The target was DivK, a bacterial response regulator involved in polar differentiation. The binding site lay along its first helix and extended onto neighbouring loops, strands and helices.

Target sequence: MAKILIVEDTPANMRLLIVILEKAGHRLLLAPVASEGILIAQQEQPDLILMDVQLPGMNGLEATRLLKADPVTQGIPVIAITAFAMSGDKEYFINAGCDGYLAKPIRYKELLAAVENALKK

The starting design was an antibody Fv: VH: QVQLQQSGTELKKPGASVKISCKATGYDLADYIMEWIKQRPGHGLEWIGEILPILGYTNYNENFKGKATFTANTSSNTVYMQLSSLTSEDSAVYYCARLNSDDGERYWGQGTLVTVSA VL: DIVMTQSQKFMSTSVGDRVSVTCKASQNVYNFLAWYQEKPGQSPKTLIYSASKRASGVPDRFTGSASGTDFTLTITNVQSEDLAEYFCQQEYSVPYTFGGGTKLEIK

In silico complex, binder last:
Amino acid sequence: MAKILIVEDTPANMRLLIVILEKAGHRLLLAPVASEGILIAQQEQPDLILMDVQLPGMNGLEATRLLKADPVTQGIPVIAITAFAMSGDKEYFINAGCDGYLAKPIRYKELLAAVENALKK
Amino acid sequence: QVQLQQSGTELKKPGASVKISCKATGYDLADYIMEWIKQRPGHGLEWIGEILPILGYTNYNENFKGKATFTANTSSNTVYMQLSSLTSEDSAVYYCARLNSDDGERYWGQGTLVTVSA
Amino acid sequence: DIVMTQSQKFMSTSVGDRVSVTCKASQNVYNFLAWYQEKPGQSPKTLIYSASKRASGVPDRFTGSASGTDFTLTITNVQSEDLAEYFCQQEYSVPYTFGGGTKLEIK
């Protein structure tokens, strides 16, 4: 059981993530907007952040860089969620500071495995 | 093509129960959120709840807890909603709908009319 | 529960006109709002999701917009086939509540 922040602006994607992670017994914090996600991360100190890369305004990789530059949040693992999962994209997300990534459409077994791996610290 | 085929019209007496089916074709329903929605003329639309079959997850609007129960048979690609202890207020058209995460669109069943009369 | 209010129950317009259907949420739902069209004798159909994105196959004369908790579905160049009832729904918090609906009549 962990406290997980989800940063996602698409209602359907957010709903799927909620269903899977709540069934797995996790406690969830929700941020439809990246700037609010950063504030929640600072205030609530989640154990993990799921960050949709494609967010309007501040994109998820920019938000990740801000989180990793801030001593208050830099230790929180971040998994990127992306529509683009081409070979080679992994290095792009690692260079932005992400601790893992998942491709859309989200598959529940892959999501749970990525979450478990990231929580092992 | 994604299609949702619901069972036919139901005529029931107060106090009975009814089970409405929603059969999916064109996709495997196990991995998708399926919703149920109630429509009474003059009362608009009400979200009843949702099921994700692969995980055995159900979630109900508080107003329908004890009234509605969702189940699924993944081998027949079908979800069900049972309504218990029927009253005249349960007379409505009931829709199943599948949420499409790619574009936010829903695929709707054709609706099932339930009529409860003495 | 989040209350979705469509204050206009009925609206009348003419072919070629511009009409706006409004919906107000009782609290912040961000862009987690959808608009549905229900034509007589048919199942509801999604017009707009995420407050402003058109569903597949929906003409560009349908647009969604938001200002805070106030949401608007705008139909330009209204066509006779737009005779329908229009519903909003918030998708932010369970239960995912609907507005009461607005019936659009075309003269």

Binder residues are labelled heavy or light, and unlabelled residues belong to the target. Numbering runs sequentially along each chain, following no antibody scheme. All structures and binding effects described here were computed, not measured.

In the starting model, heavy E35 and heavy E50 formed salt bridges with R15. Heavy CDR2 covered V19, I20, K23 and Y108, while light-chain aromatics lay against the region around P11 and P32. Each step mutated the working design, the best obtained so far.

Step 1 introduced heavy E50R/Y57L/R106G, and predicted affinity fell sharply. The salt bridge from heavy E50 gave way to a positive charge beside R15, a likely source of repulsion. Heavy L57 kept the tyrosine's contacts with V19 and K23. Heavy G106 removed another positive charge near R15, but any benefit was outweighed.

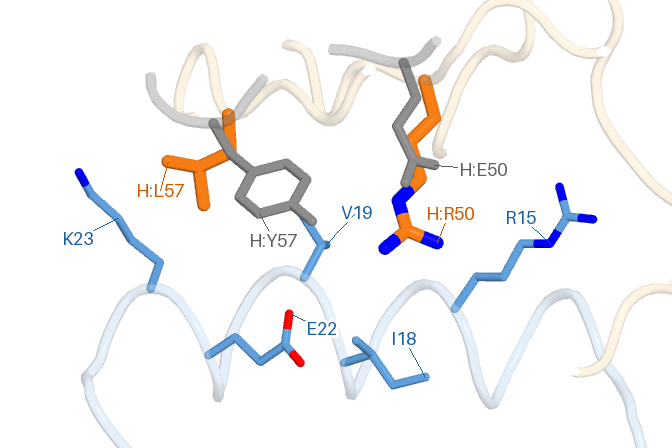
Heavy Y57L/E50R beside R15, V19 and K23, with old side chains gray, new ones orange and target residues blue. Dashes in these pictures mark polar contacts in a single prediction; only those that persist from model to model count as bonds in the text.

Step 2, heavy L55F/L99R/S101N, lowered predicted affinity. Heavy F55 retained the leucine's packing but lost its backbone hydrogen bond to K23. Heavy R99 gave up contact with R15, and the heavy E35 salt bridge disappeared, possibly disturbed by the added positive charge. A new backbone hydrogen bond from heavy N101 to N13 did not compensate.

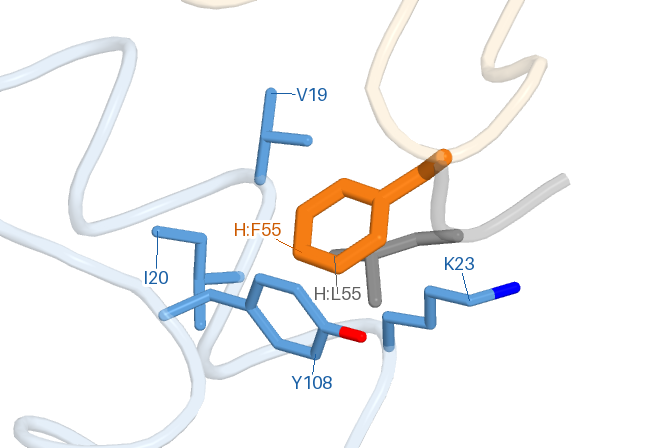
Heavy L55F with V19, I20, K23 and Y108.

With heavy D31E/L55I/S101Q in step 3, predicted affinity rose. Heavy D31 had lacked a stable partner, whereas the longer glutamate formed a salt bridge with R107. Heavy I55 added V19 to its packing while losing the hydrogen bond to K23, and heavy Q101 reached L16, where serine had only grazed A12 and N13. Greater reach and fuller coverage of the helix plausibly helped, and all three mutations entered the working design.

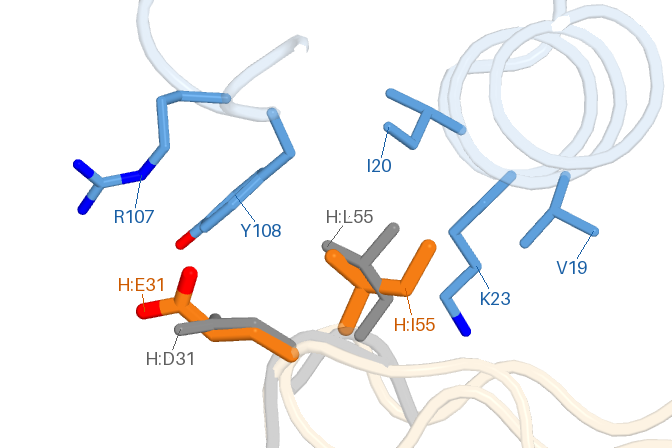
Heavy L55I/D31E with V19, I20, K23, R107 and Y108.

Step 4 tested heavy L99I/light N31F, and predicted affinity fell. Heavy I99 still touched A12 but no longer R15, which also lost a salt bridge with light E91. Light F31 could not reproduce the asparagine's hydrogen bond to the D9 backbone and found no lasting contact. Either mutation could have been responsible.

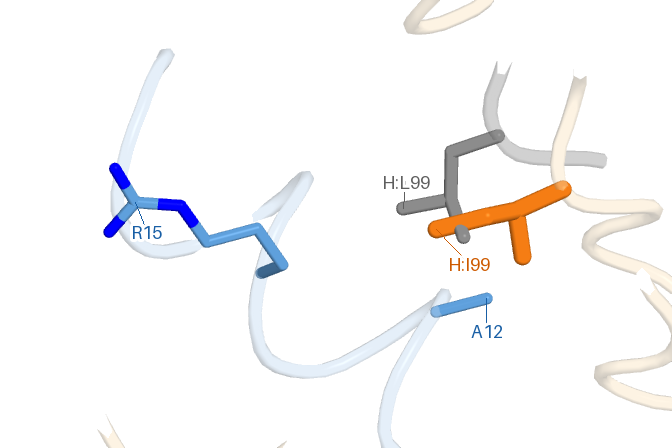
Heavy L99I next to A12 and R15.

In step 5, heavy E35D/E50K/light Y92G produced a large fall in predicted affinity. The complex could not be modelled reliably, so the new contacts were unknown. The mutations shortened one acidic partner of R15, reversed the charge of another and removed the ring resting on P32, all plausible costs.

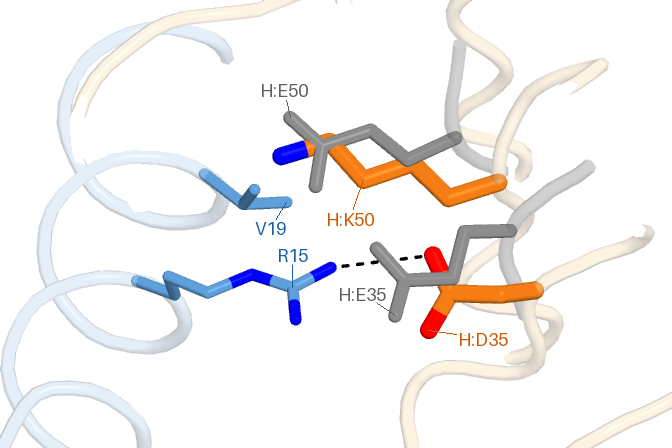
Heavy E50K/E35D shown with R15 and V19.

Heavy I54G/light Y92W, in step 6, raised predicted affinity. Heavy G54 exchanged side-chain packing on Y108 for a backbone hydrogen bond, and heavy E31 also engaged Y108, perhaps because glycine allowed a closer approach. The larger ring of light W92 kept P32 and extended to L30. Their separate effects were not resolved, and both were carried forward.

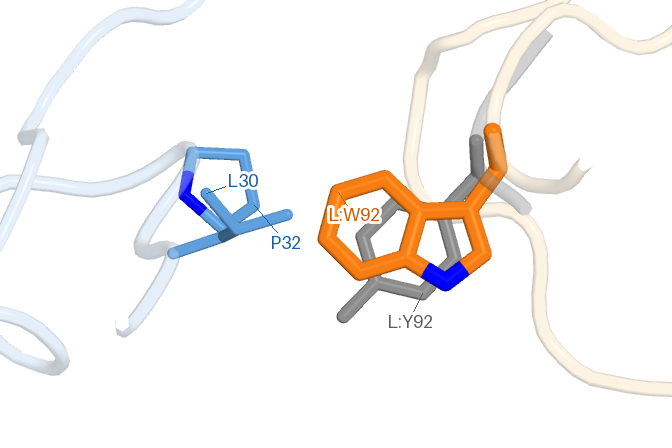
Light Y92W beside L30 and P32.

Step 7 made light F32D/S50N, and predicted affinity dropped steeply. Light F32 had spanned D9, P11, M14 and P32, but aspartate touched only P11, as did light N50 in place of a loosely engaged serine. Replacing a broad nonpolar ring with an acid near D9 was the likely cause.

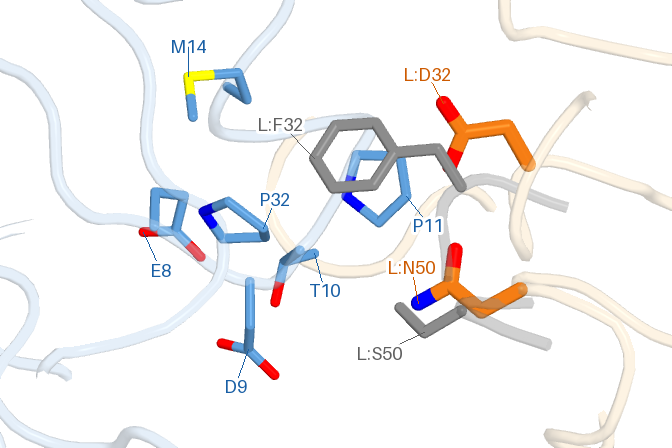
Light F32D/S50N with D9, P11, M14 and P32.

After heavy E31W/Q101M/light S50V in step 8, predicted affinity fell. Heavy W31 still lay against Y108 but lost R107, and heavy M101 kept L16 but lost P105 and I106. Hydrogen bonds from the former side chains to the Y108 and I106 backbones vanished, suggesting that their polar groups had been useful. Light V50, like serine, remained marginal.

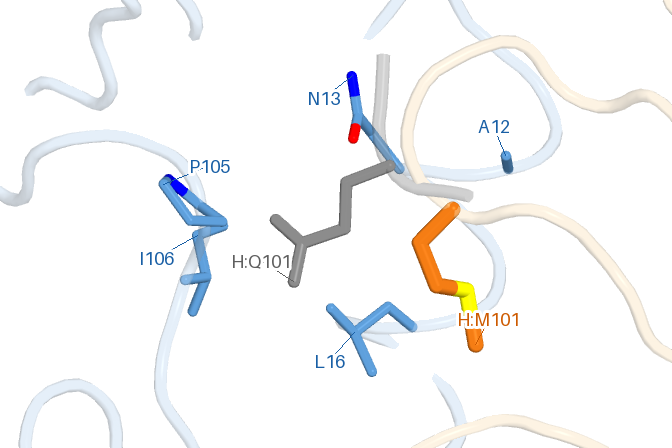
Heavy Q101M with N13, L16, P105 and I106.

Step 9, heavy L52V/D102H, brought a fall in predicted affinity. The shorter heavy V52 held V19 but no longer reached I20. Heavy H102 touched P105, giving up the aspartate's contact with K104 and backbone hydrogen bond to N13. Both thinner packing and the loss of an acid near K104 may have contributed.

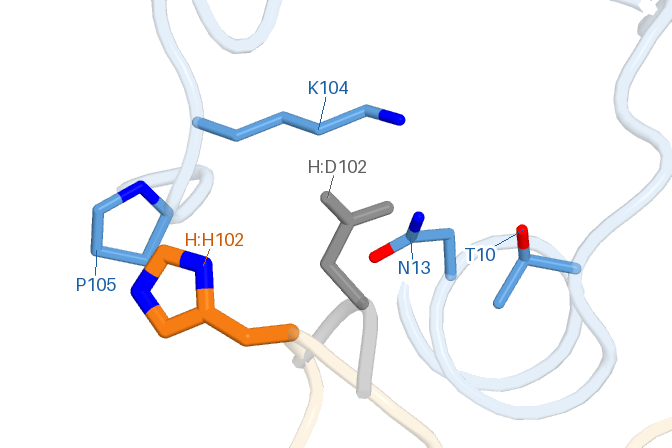
Heavy D102H among T10, N13, K104 and P105.

In step 10, heavy I55V/light S50N left predicted affinity essentially unchanged. Heavy V55 lost V19 and I20, while light N50 settled against P11. New hydrogen bonds, from the heavy G56 backbone to K23 and from heavy Y57 to E22, may have offset the losses. The working design stayed as it was, but tolerance of light N50 here further implicated light F32D in step 7.

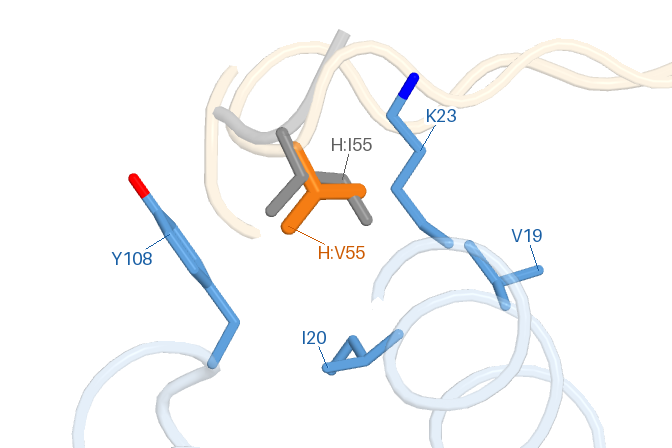
Heavy I55V with V19, I20, K23 and Y108.

Step 11 tested heavy I55V/light S50Y, and predicted affinity fell. Heavy V55 shed the same contacts as before, so comparison with step 10 pointed to the tyrosine. Yet light Y50 gained packing against D9 and P11 and hydrogen bonds to D9. Although the bond from heavy D102 to N13 was lost, the contacts did not clearly explain the result.

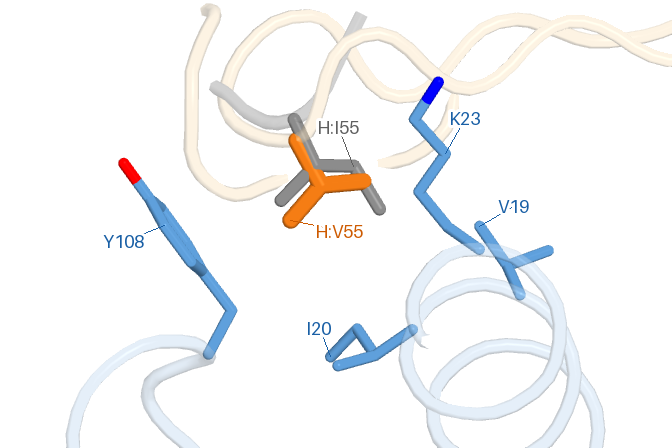
Heavy I55V in this variant, beside V19, I20, K23 and Y108.

With heavy E35L/L52W/light F32N in step 12, predicted affinity fell markedly. Heavy L35 could not form the salt bridge to R15, and light N32 retained only P11 from the phenylalanine's broad footprint. Heavy W52 added L16 without rescuing the design. The resemblance to step 7 suggested that losing the aromatic ring was an important part of the cost.

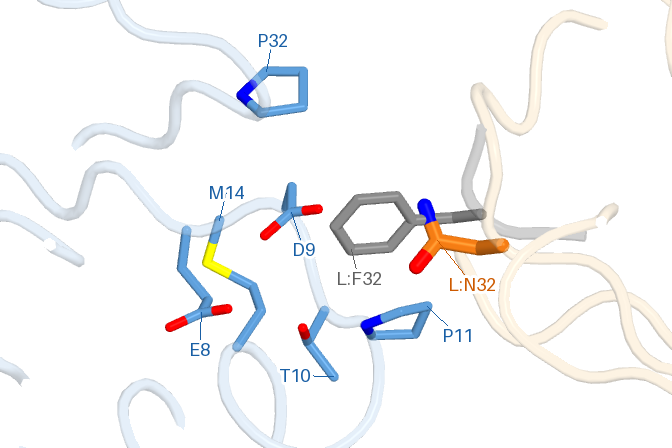
Light F32N with D9, P11, M14 and P32.

Step 13 introduced heavy Q101L/D102E/light N31D, and predicted affinity held about level. Heavy L101 kept only L16, heavy E102 merely brushed P105, and light D31 had no stable partner. The earlier hydrogen bonds to I106, N13 and D9 were gone, so the contacts did not account for the tie and cautioned against treating those bonds as essential. The mutations were not adopted.

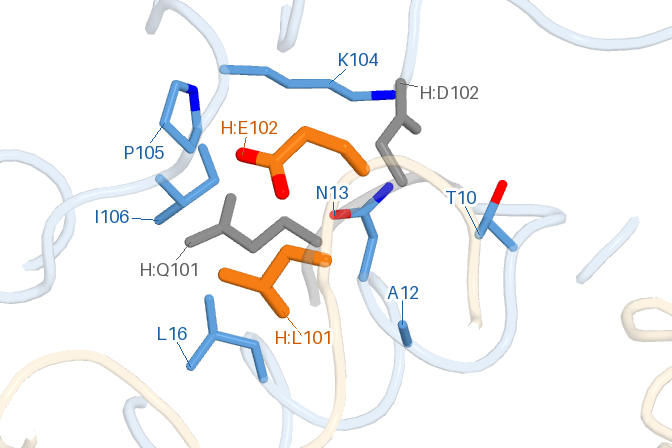
Heavy Q101L/D102E with N13, L16, K104, P105 and I106.

In step 14, heavy N100R/light E91L raised predicted affinity. Light L91 kept the contact with P11, for which a nonpolar side chain may be better suited, and heavy R100 remained peripheral like the asparagine before it. R15 lost its salt bridges with light E91 and heavy E35, but kept heavy E50 and gained a hydrogen bond with heavy Y57. Heavy L52 also reached L16, and the heavy Q101 backbone bonded to N13. These mixed changes singled out neither mutation, and both were kept.

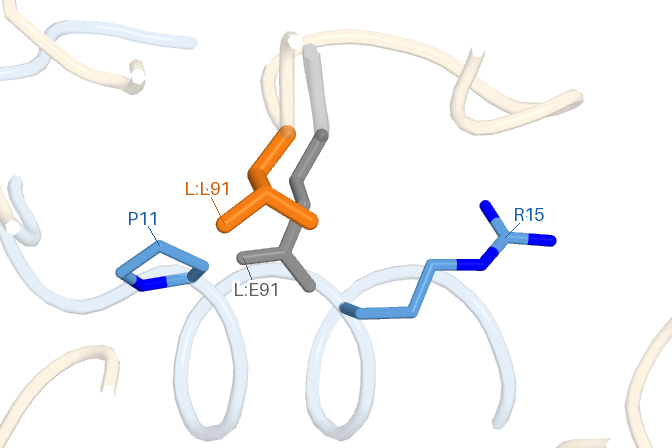
Light E91L beside P11 and R15.

The step 14 design was the best overall, with predicted affinity far above that of the start. It carried heavy D31E/I54G/L55I/N100R/S101Q and light E91L/Y92W, and its interface was modelled with confidence.

Final sequence: VH: QVQLQQSGTELKKPGASVKISCKATGYDLAEYIMEWIKQRPGHGLEWIGEILPGIGYTNYNENFKGKATFTANTSSNTVYMQLSSLTSEDSAVYYCARLRQDDGERYWGQGTLVTVSA VL: DIVMTQSQKFMSTSVGDRVSVTCKASQNVYNFLAWYQEKPGQSPKTLIYSASKRASGVPDRFTGSASGTDFTLTITNVQSEDLAEYFCQQLWSVPYTFGGGTKLEIK

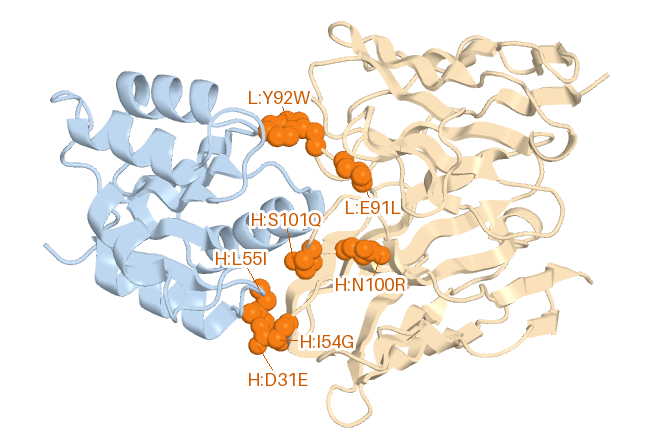
The final complex, with the target pale blue, the binder pale orange and side chains that differ from the start as orange spheres.

Taken together, the predictions favored an acidic partner for R15, flanked by broad nonpolar packing, although most positions were changed only in combination. Glutamate at heavy 50 supplied that partner, while the other salt bridges to R15 could be traded away. On one side, the preferred residues were phenylalanine at light 32 across P11, M14 and P32, leucine at light 91 against P11, and tryptophan at light 92 reaching L30. On the other, they were leucine at heavy 52 and isoleucine at heavy 55 over V19 and I20, with glycine at heavy 54 and glutamate at heavy 31 hydrogen bonding to Y108. Glutamine suited heavy 101 near N13 but appeared replaceable. The predictions argued against positive charge at heavy 50, small polar residues at light 32, tyrosine at light 50 and, less certainly, replacing leucine at heavy 99.